The target was a Rieske domain-containing protein from Pseudomonadota, possibly a single domain of it. Its binding site combined short strands with loops bearing aromatic and acidic side chains.

Target sequence: MMKVGEMSELSAEKPLRVSLGSEKILIFLVNGAPVATAARCPHAHGPLHQGELCGTVLTCPWHGWSFDLVTGECEEDPDLLLQRYDVKVDGNDILVSQVPA

The binder was an antibody Fv, with heavy chain (HC) and light chain (LC) each numbered sequentially.

Starting design: VH: EVQLLESGGGLVQPGGSLRLSCAASGFTINDYMMGWVRQAPGKGLEWVSSIQRGRPITYYADSVKGRFTISRDNSKNTLYLQMNSLRAEDTAVYYCAKAELGYDGNWFDYWGQGTLVTVSS VL: DIQMTQSPSSLSASVGDRVTITCRASQYIGGSLNWYQQKPGKAPKLLIYSASSLQSGVPSRFSGSGSGTDFTLTISSLQPEDFATYYCQQALILLPTFGQGTKVEIK

Folding the sequences together gives this model.
Amino acid sequence: MMKVGEMSELSAEKPLRVSLGSEKILIFLVNGAPVATAARCPHAHGPLHQGELCGTVLTCPWHGWSFDLVTGECEEDPDLLLQRYDVKVDGNDILVSQVPA
Amino acid sequence: EVQLLESGGGLVQPGGSLRLSCAASGFTINDYMMGWVRQAPGKGLEWVSSIQRGRPITYYADSVKGRFTISRDNSKNTLYLQMNSLRAEDTAVYYCAKAELGYDGNWFDYWGQGTLVTVSS
Amino acid sequence: DIQMTQSPSSLSASVGDRVTITCRASQYIGGSLNWYQQKPGKAPKLLIYSASSLQSGVPSRFSGSGSGTDFTLTISSLQPEDFATYYCQQALILLPTFGQGTKVEIK
């Protein structure tokens, strides 16, 4: 696991945009816990950091496709999954596995 | 049969307020993105605001942001547009519209007949 | 902002003519383009969604084509009820924008 950010940087209003090695990922605050996802919508590569989070569901700002951040499931296509990563908190540090979840 | 019926338009002075209603039948409004599109006399279509299906996520054109509020009442199957701090350039026919969502985004497949808002001294 | 520019702004045509209307997006929008028809005093009506898909109940003389930034609405044989204003609208993002419209008039 590698450190990608800090808990004190998280807010409910917008995700952190961070690097995981050579990849860009997002860290959302969901029910008080960090959740790590791919930065681009798996549907058409829309920028998920500009999306709207309501409860556990993130809506992409482009075509408006929606993903549950706890399960990765897409509302519009049950076979489409949003890539997530395992997250650990160590004090104020957010650590993310480089191996997809 | 899908139907949308707007009401609440009228004559109002600059700085005034109006609330538009859109009564929907033939479908459940909470299952679809709903929107308001306006048309000033002799002009083209201008999107004003939308509300996401199933969630209170709202979107606004820059020209109305902070002055207009879109909402719905699911128990009445009715969409609303609260318009505050009205200006002369808000004068238009306001259409309520239902959206469908597909691979290439949303399209407005059903429209009401519109309600006229006139903002004049 | 994704700007939509229609061409021409107006045209005159006769019943039976082939009519083409173009729409250009200020950036790549893929196939995220819809077309609407509006007659005087009436609400808009959806004709084409996803650039080329014909809405149910719309006559087959209407067709849409294009992808990316350049799109065309075609009426293969103009009918009396087709004299109207036509609008394109981008659906790439949840902040939709319309073209300025193309008025089709009787010659």

The site included target His43, the stretch from Glu52 to Ser66, and the Glu75–Glu76 pair. Binder residues below carry HC or LC, and all others belong to the target. Every structure and binding change was predicted by computation, and none was checked experimentally. Each candidate was built on and compared with the incumbent, the best design so far.

## Candidate 1

HC L101R with LC S32T ranked far lower. HC Leu101 had rested against Trp65 and Glu76, and LC Ser32 had hydrogen-bonded to His63. No reliable pose emerged, so neither replacement could be singled out.

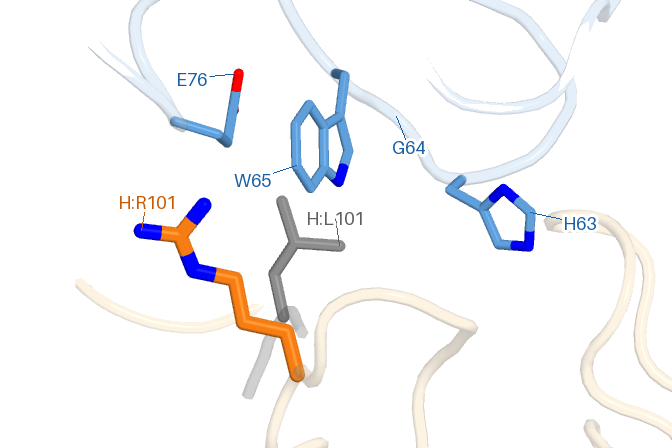
HC L101R near His63, Gly64, Trp65 and Glu76, with the old side chain gray, the new orange and target residues blue. Dashes in these pictures mark polar contacts in a single prediction; the description keeps to bonds found in a majority of the models.

## Candidate 2

LC L92A was predicted to improve binding and became the incumbent. Both leucine and alanine only grazed Trp62 and His63 from CDR-L3. These contacts did not explain the gain, though a smaller side chain may have eased crowding.

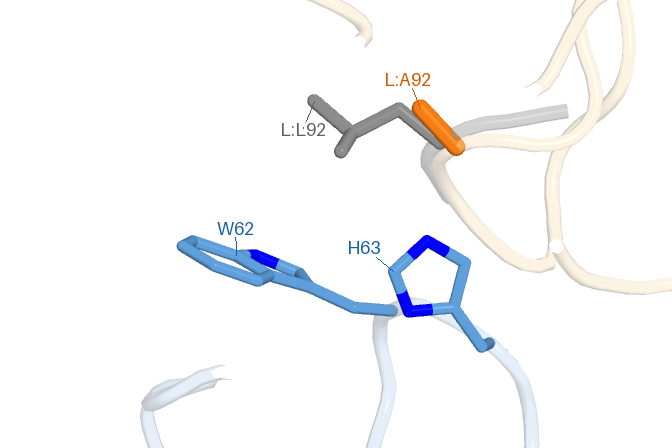
LC L92A beside Trp62 and His63.

## Candidate 3

With HC R55E and HC I57V, computed binding fell sharply. In CDR-H2, HC Arg55 had lain against Cys54 and Val57, hydrogen-bonded to Ser66 and formed a salt bridge with Glu75, while HC Ile57 had covered Glu52 and Cys54. The candidate lacked a dependable pose. Repulsion from Glu75 was plausible but inseparable from the effect of shortening the isoleucine.

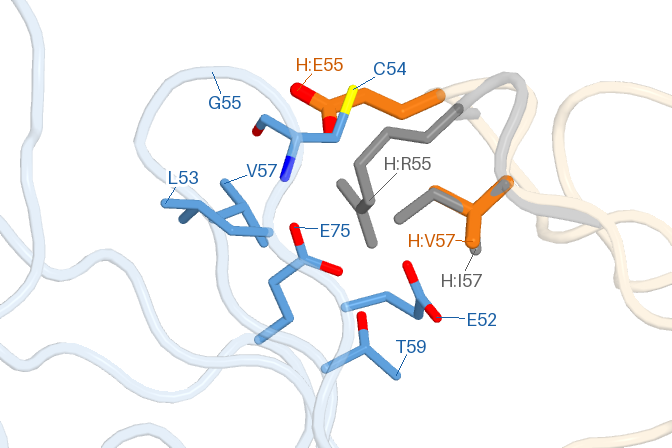
HC R55E and HC I57V laid onto the earlier pose, near Glu52, Cys54, Val57 and Glu75.

## Candidate 4

HC I57V with HC G105A ranked much lower. HC Ile57 had contacted Glu52 and Cys54, whereas HC Gly105 had scarcely reached His63. Again the pose was uncertain. The recurring valine was suspect, but so was adding a methyl group in the CDR-H3 loop.

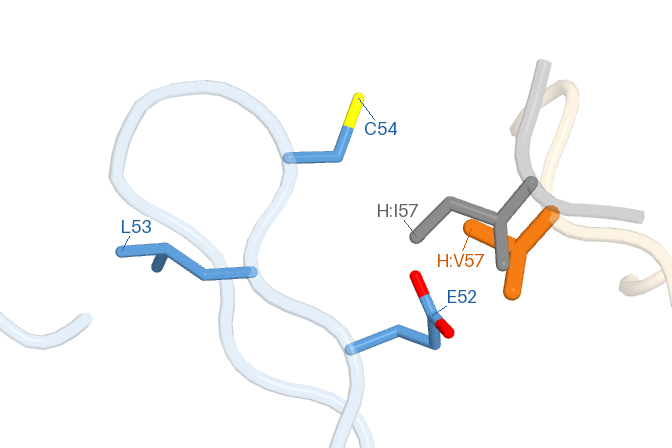
HC I57V beside Glu52, Leu53 and Cys54.

## Candidate 5

Computed binding went up with HC G54Y and HC D104Y, and both were carried forward. HC Tyr54 settled against Glu75, where glycine had made no stable contact. HC position 104 still only brushed His63, and HC Arg55 lost its bond to Ser66. Either the added packing or the removal of negative charge near an acidic site could have helped.

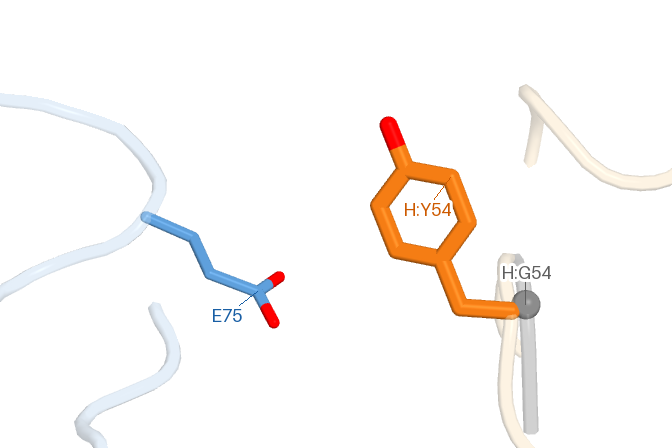
HC G54Y beside Glu75.

## Candidate 6

HC L101M left predicted binding about level, so the incumbent stayed. Methionine kept the Glu76 contact and exchanged Trp65 for Gly64, suggesting that another flexible, nonpolar side chain could fill this CDR-H3 position.

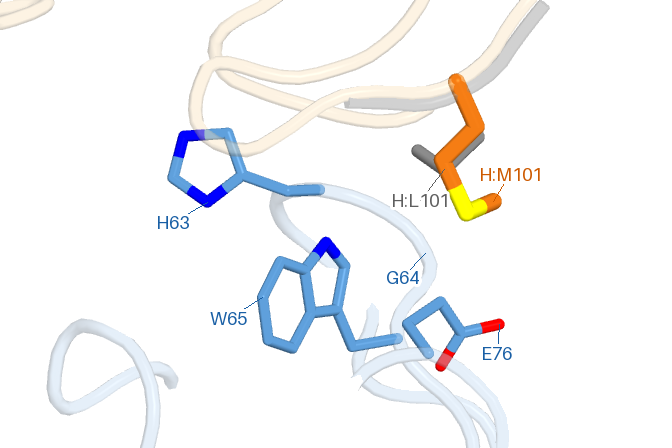
HC L101M near His63, Gly64, Trp65 and Glu76.

## Candidate 7

HC Y103H ranked about the same and was not kept. Tyrosine had leaned on His43 and Trp65. Histidine gave up that packing, retained the backbone hydrogen bond to His43 and added another bond to it, perhaps an even trade.

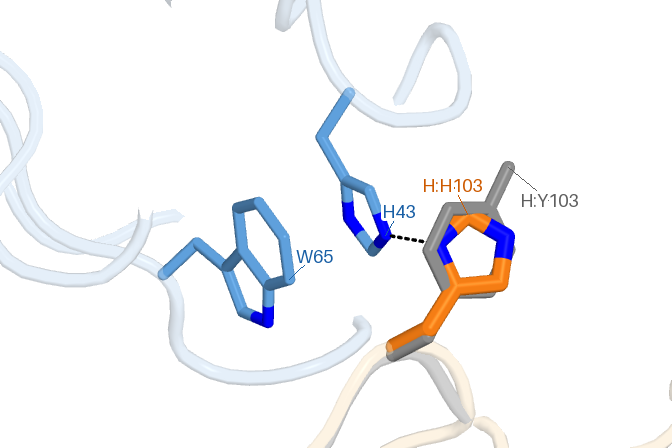
HC Y103H beside His43 and Trp65.

## Candidate 8

HC L101P was predicted to impair binding. The leucine's packing against Trp65 and Glu76 disappeared, with nothing stable in its place. Proline probably lacked the reach and may also have constrained the loop.

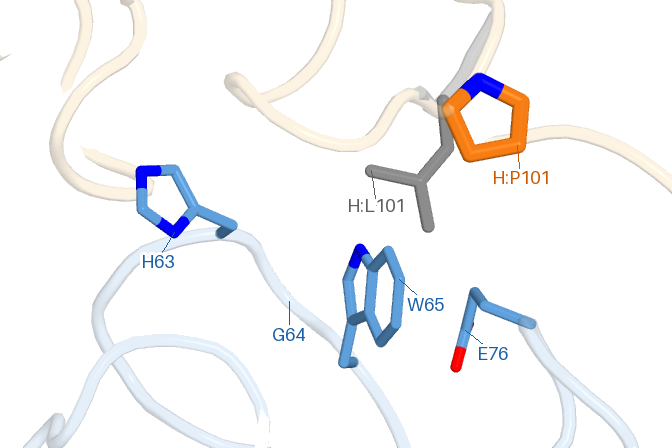
HC L101P near His63, Gly64, Trp65 and Glu76.

## Candidate 9

Computed binding held steady with HC Y103N, which did not displace the incumbent. Asparagine preserved only the backbone bond to His43, implying that the tyrosine ring's packing on His43 and Trp65 was dispensable.

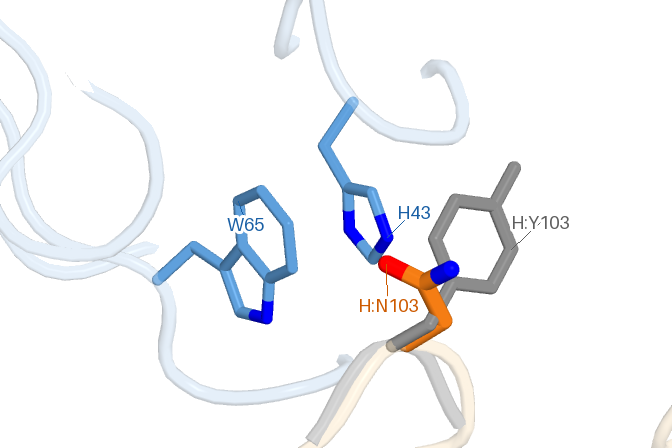
HC Y103N beside His43 and Trp65.

## Candidate 10

HC R55Y with LC A92L ranked far below the incumbent. HC Tyr55 still covered Cys54 and Val57 but offered Glu75 a hydrogen bond instead of a salt bridge, and HC Arg53 also lost its bridge to Glu75. Weaker charge pairing probably hurt, although LC Leu92, still marginal to Trp62 and His63, also undid an earlier gain.

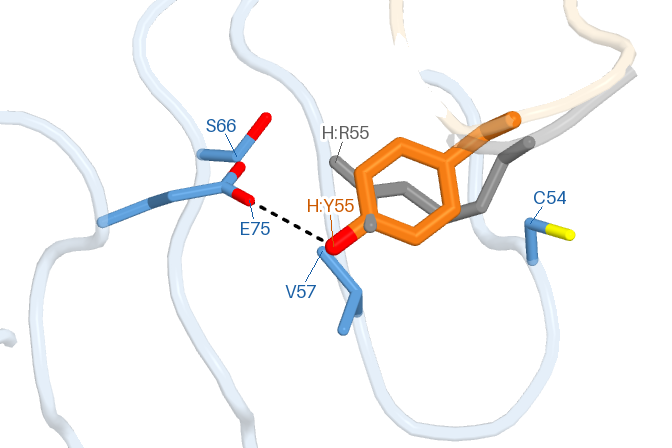
HC R55Y near Cys54, Val57, Ser66 and Glu75.

## Candidate 11

HC G105Y and LC L94F together were predicted to impair binding severely. HC Gly105 had sat just within reach of His63. LC Leu94 had nestled against Pro61 and Gly64, with backbone-to-backbone hydrogen bonds to Pro61 and Trp62. Either new ring might have been too bulky, but no trustworthy pose was available to show it.

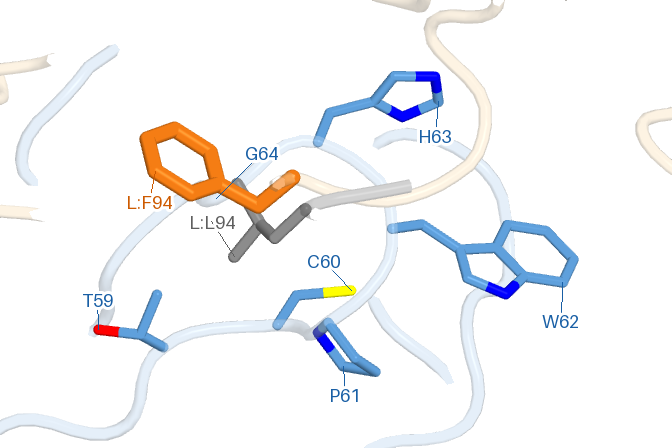
LC L94F beside the target stretch from Thr59 to Gly64.

## Candidate 12

Computed binding dropped steeply with HC L101Q and LC A92L. Glutamine kept the Glu76 contact and hydrogen-bonded to the His63 and Gly64 backbone, but no longer packed against Trp65. HC Gly102 lost its backbone bond to Trp65 too. The polar side chain may have shifted the loop, though the restored LC Leu92, with its faint contacts unchanged, could have contributed.

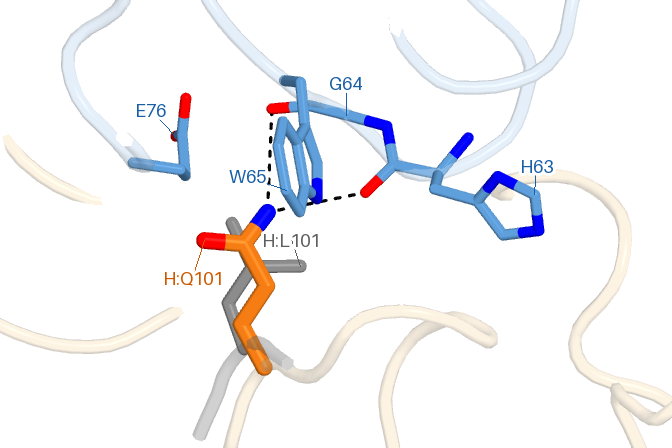
HC L101Q near His63, Gly64, Trp65 and Glu76.

## Candidate 13

LC L94H alone ranked far lower. Histidine kept the backbone bonds and Pro61 packing, and even added a bond to the Pro61 backbone, but lost contact with Gly64. A rigid, polar ring apparently suited this spot poorly.

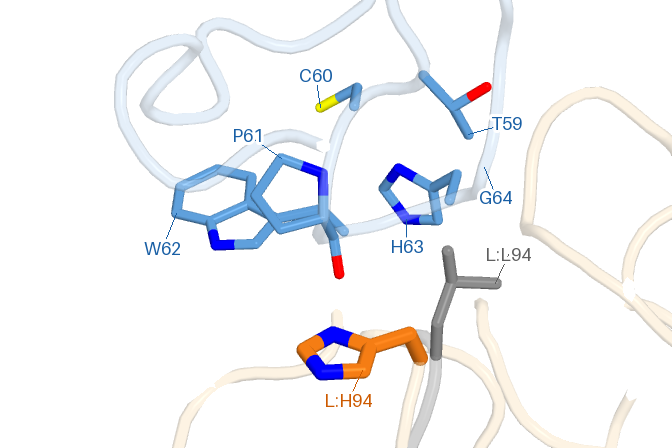
LC L94H beside the target stretch from Thr59 to Gly64.

## Candidate 14

HC Q52I with LC L94M ranked higher and became the incumbent. HC Ile52 packed against Thr59, which glutamine had only skimmed. LC Met94 retained the leucine's backbone bonds and packing while also reaching His63. Both plausibly improved the nonpolar fit, but neither was tested alone.

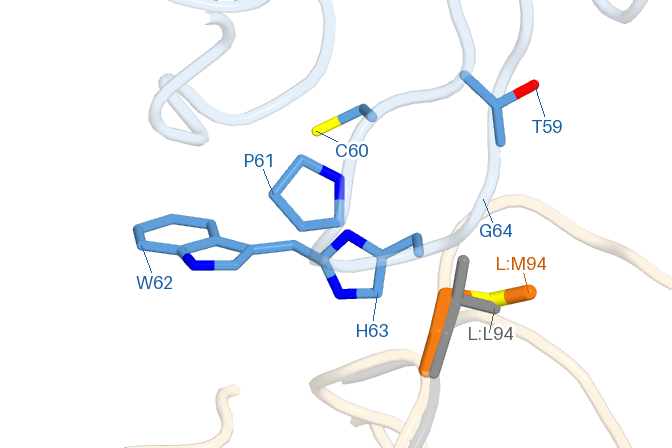
LC L94M beside the target stretch from Thr59 to Gly64.

## Candidate 15

HC G105F sent computed binding far down. Glycine had hardly contacted His63, yet phenylalanine left no credible pose. Together with the earlier alanine and tyrosine candidates, this suggested that the loop needed glycine's small size or backbone freedom.

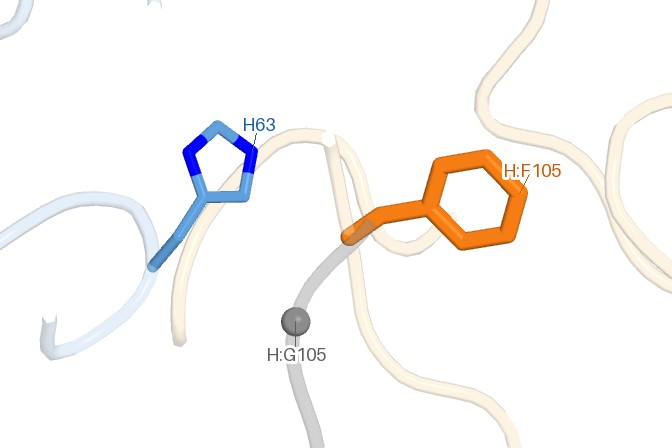
HC G105F beside His63.

## Candidate 16

The pair HC N106L and LC I93M ranked lower. HC position 106 lost its slight contact with His63, while LC Met93 lay against Trp62 as isoleucine had. Such small contact changes left the decline unexplained.

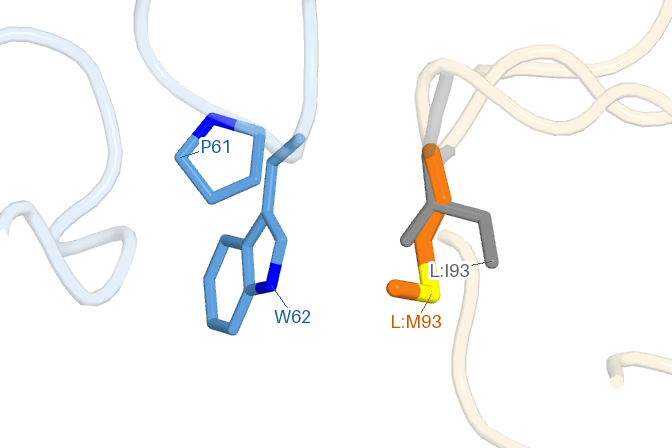
LC I93M beside Pro61 and Trp62.

## Candidate 17

HC Y103R with LC A92L was predicted to impair binding. Arginine kept the His43 backbone bond and Trp65 packing, lost the His43 packing and gained a salt bridge with Asp77. Since HC position 103 had tolerated other replacements, LC Leu92 was a plausible cause, although it still only grazed Trp62 and His63.

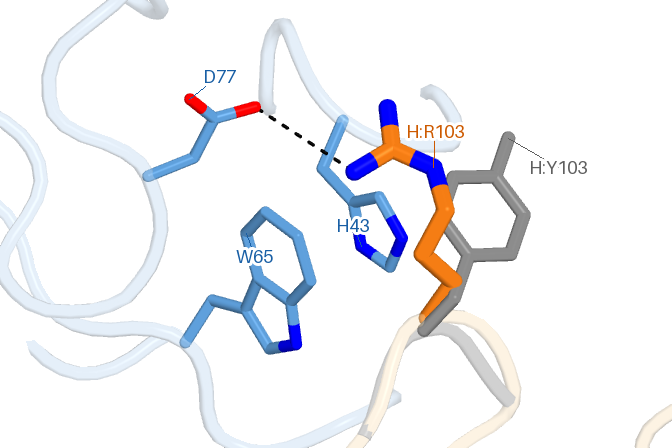
HC Y103R near His43, Trp65 and Asp77.

## Candidate 18

With HC Y59H and HC G102Y, the candidate ranked much lower. HC position 59 lost a faint contact with Thr59 and kept one with Glu52, while HC Tyr102 preserved the backbone bond to Trp65. The contacts did not account for the drop, though replacing glycine may have strained CDR-H3.

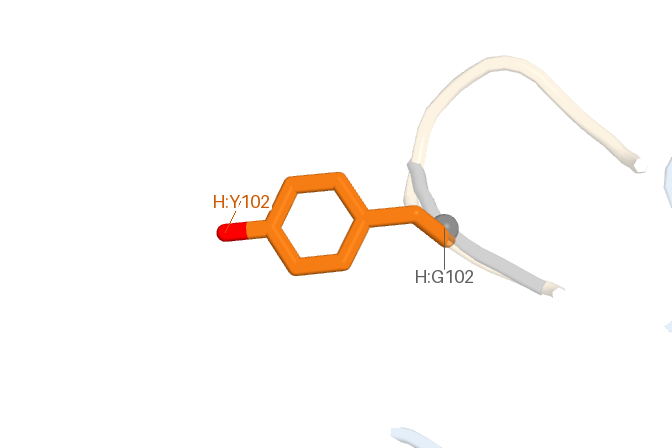
HC G102Y, with no target residue close enough to be drawn.

## Final design and target preferences

Candidate 14 was the best overall, ranking far above the start with a confidently predicted interface. It carried HC Q52I, G54Y and D104Y, plus LC L92A and L94M.

Final sequence: VH: EVQLLESGGGLVQPGGSLRLSCAASGFTINDYMMGWVRQAPGKGLEWVSSIIRYRPITYYADSVKGRFTISRDNSKNTLYLQMNSLRAEDTAVYYCAKAELGYYGNWFDYWGQGTLVTVSS VL: DIQMTQSPSSLSASVGDRVTITCRASQYIGGSLNWYQQKPGKAPKLLIYSASSLQSGVPSRFSGSGSGTDFTLTISSLQPEDFATYYCQQAAIMLPTFGQGTKVEIK

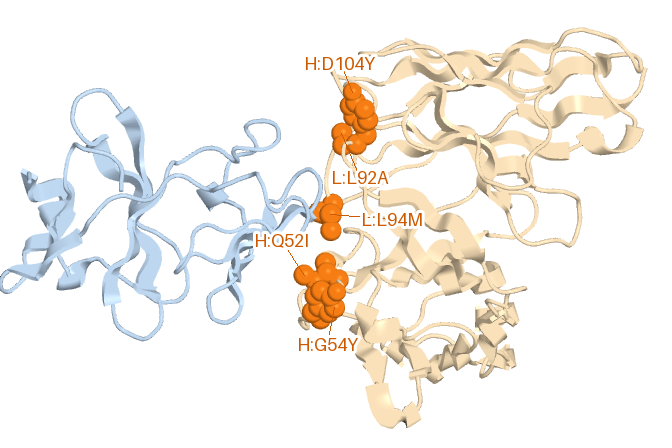
The final complex, with the target pale blue, the binder pale orange and side chains differing from the start as orange spheres.

In CDR-H2, the predictions favored arginines at HC 53 and 55 facing the Glu75–Glu76 patch. Around them, HC Tyr54 packed against Glu75, HC Ile52 against Thr59, and HC Ile57 against Glu52 and Cys54.

Along the Pro61–Trp65 stretch, they favored flexible, nonpolar side chains, leucine or methionine, at HC 101 and LC 94, with a small residue at LC 92. LC Ile93 covered Trp62, and LC Ser32 bonded to His63. Backbone hydrogen bonds from HC 102, HC 103 and LC 94 anchored the loops, and HC 103 accepted tyrosine, histidine or asparagine.

The predictions argued against proline at HC 101, histidine at LC 94 and a large side chain at HC 105. Less certainly, because the evidence came from paired replacements, they disfavored losing the positive charge at HC 55, shortening HC Ile57, making HC 101 polar or replacing HC Gly102.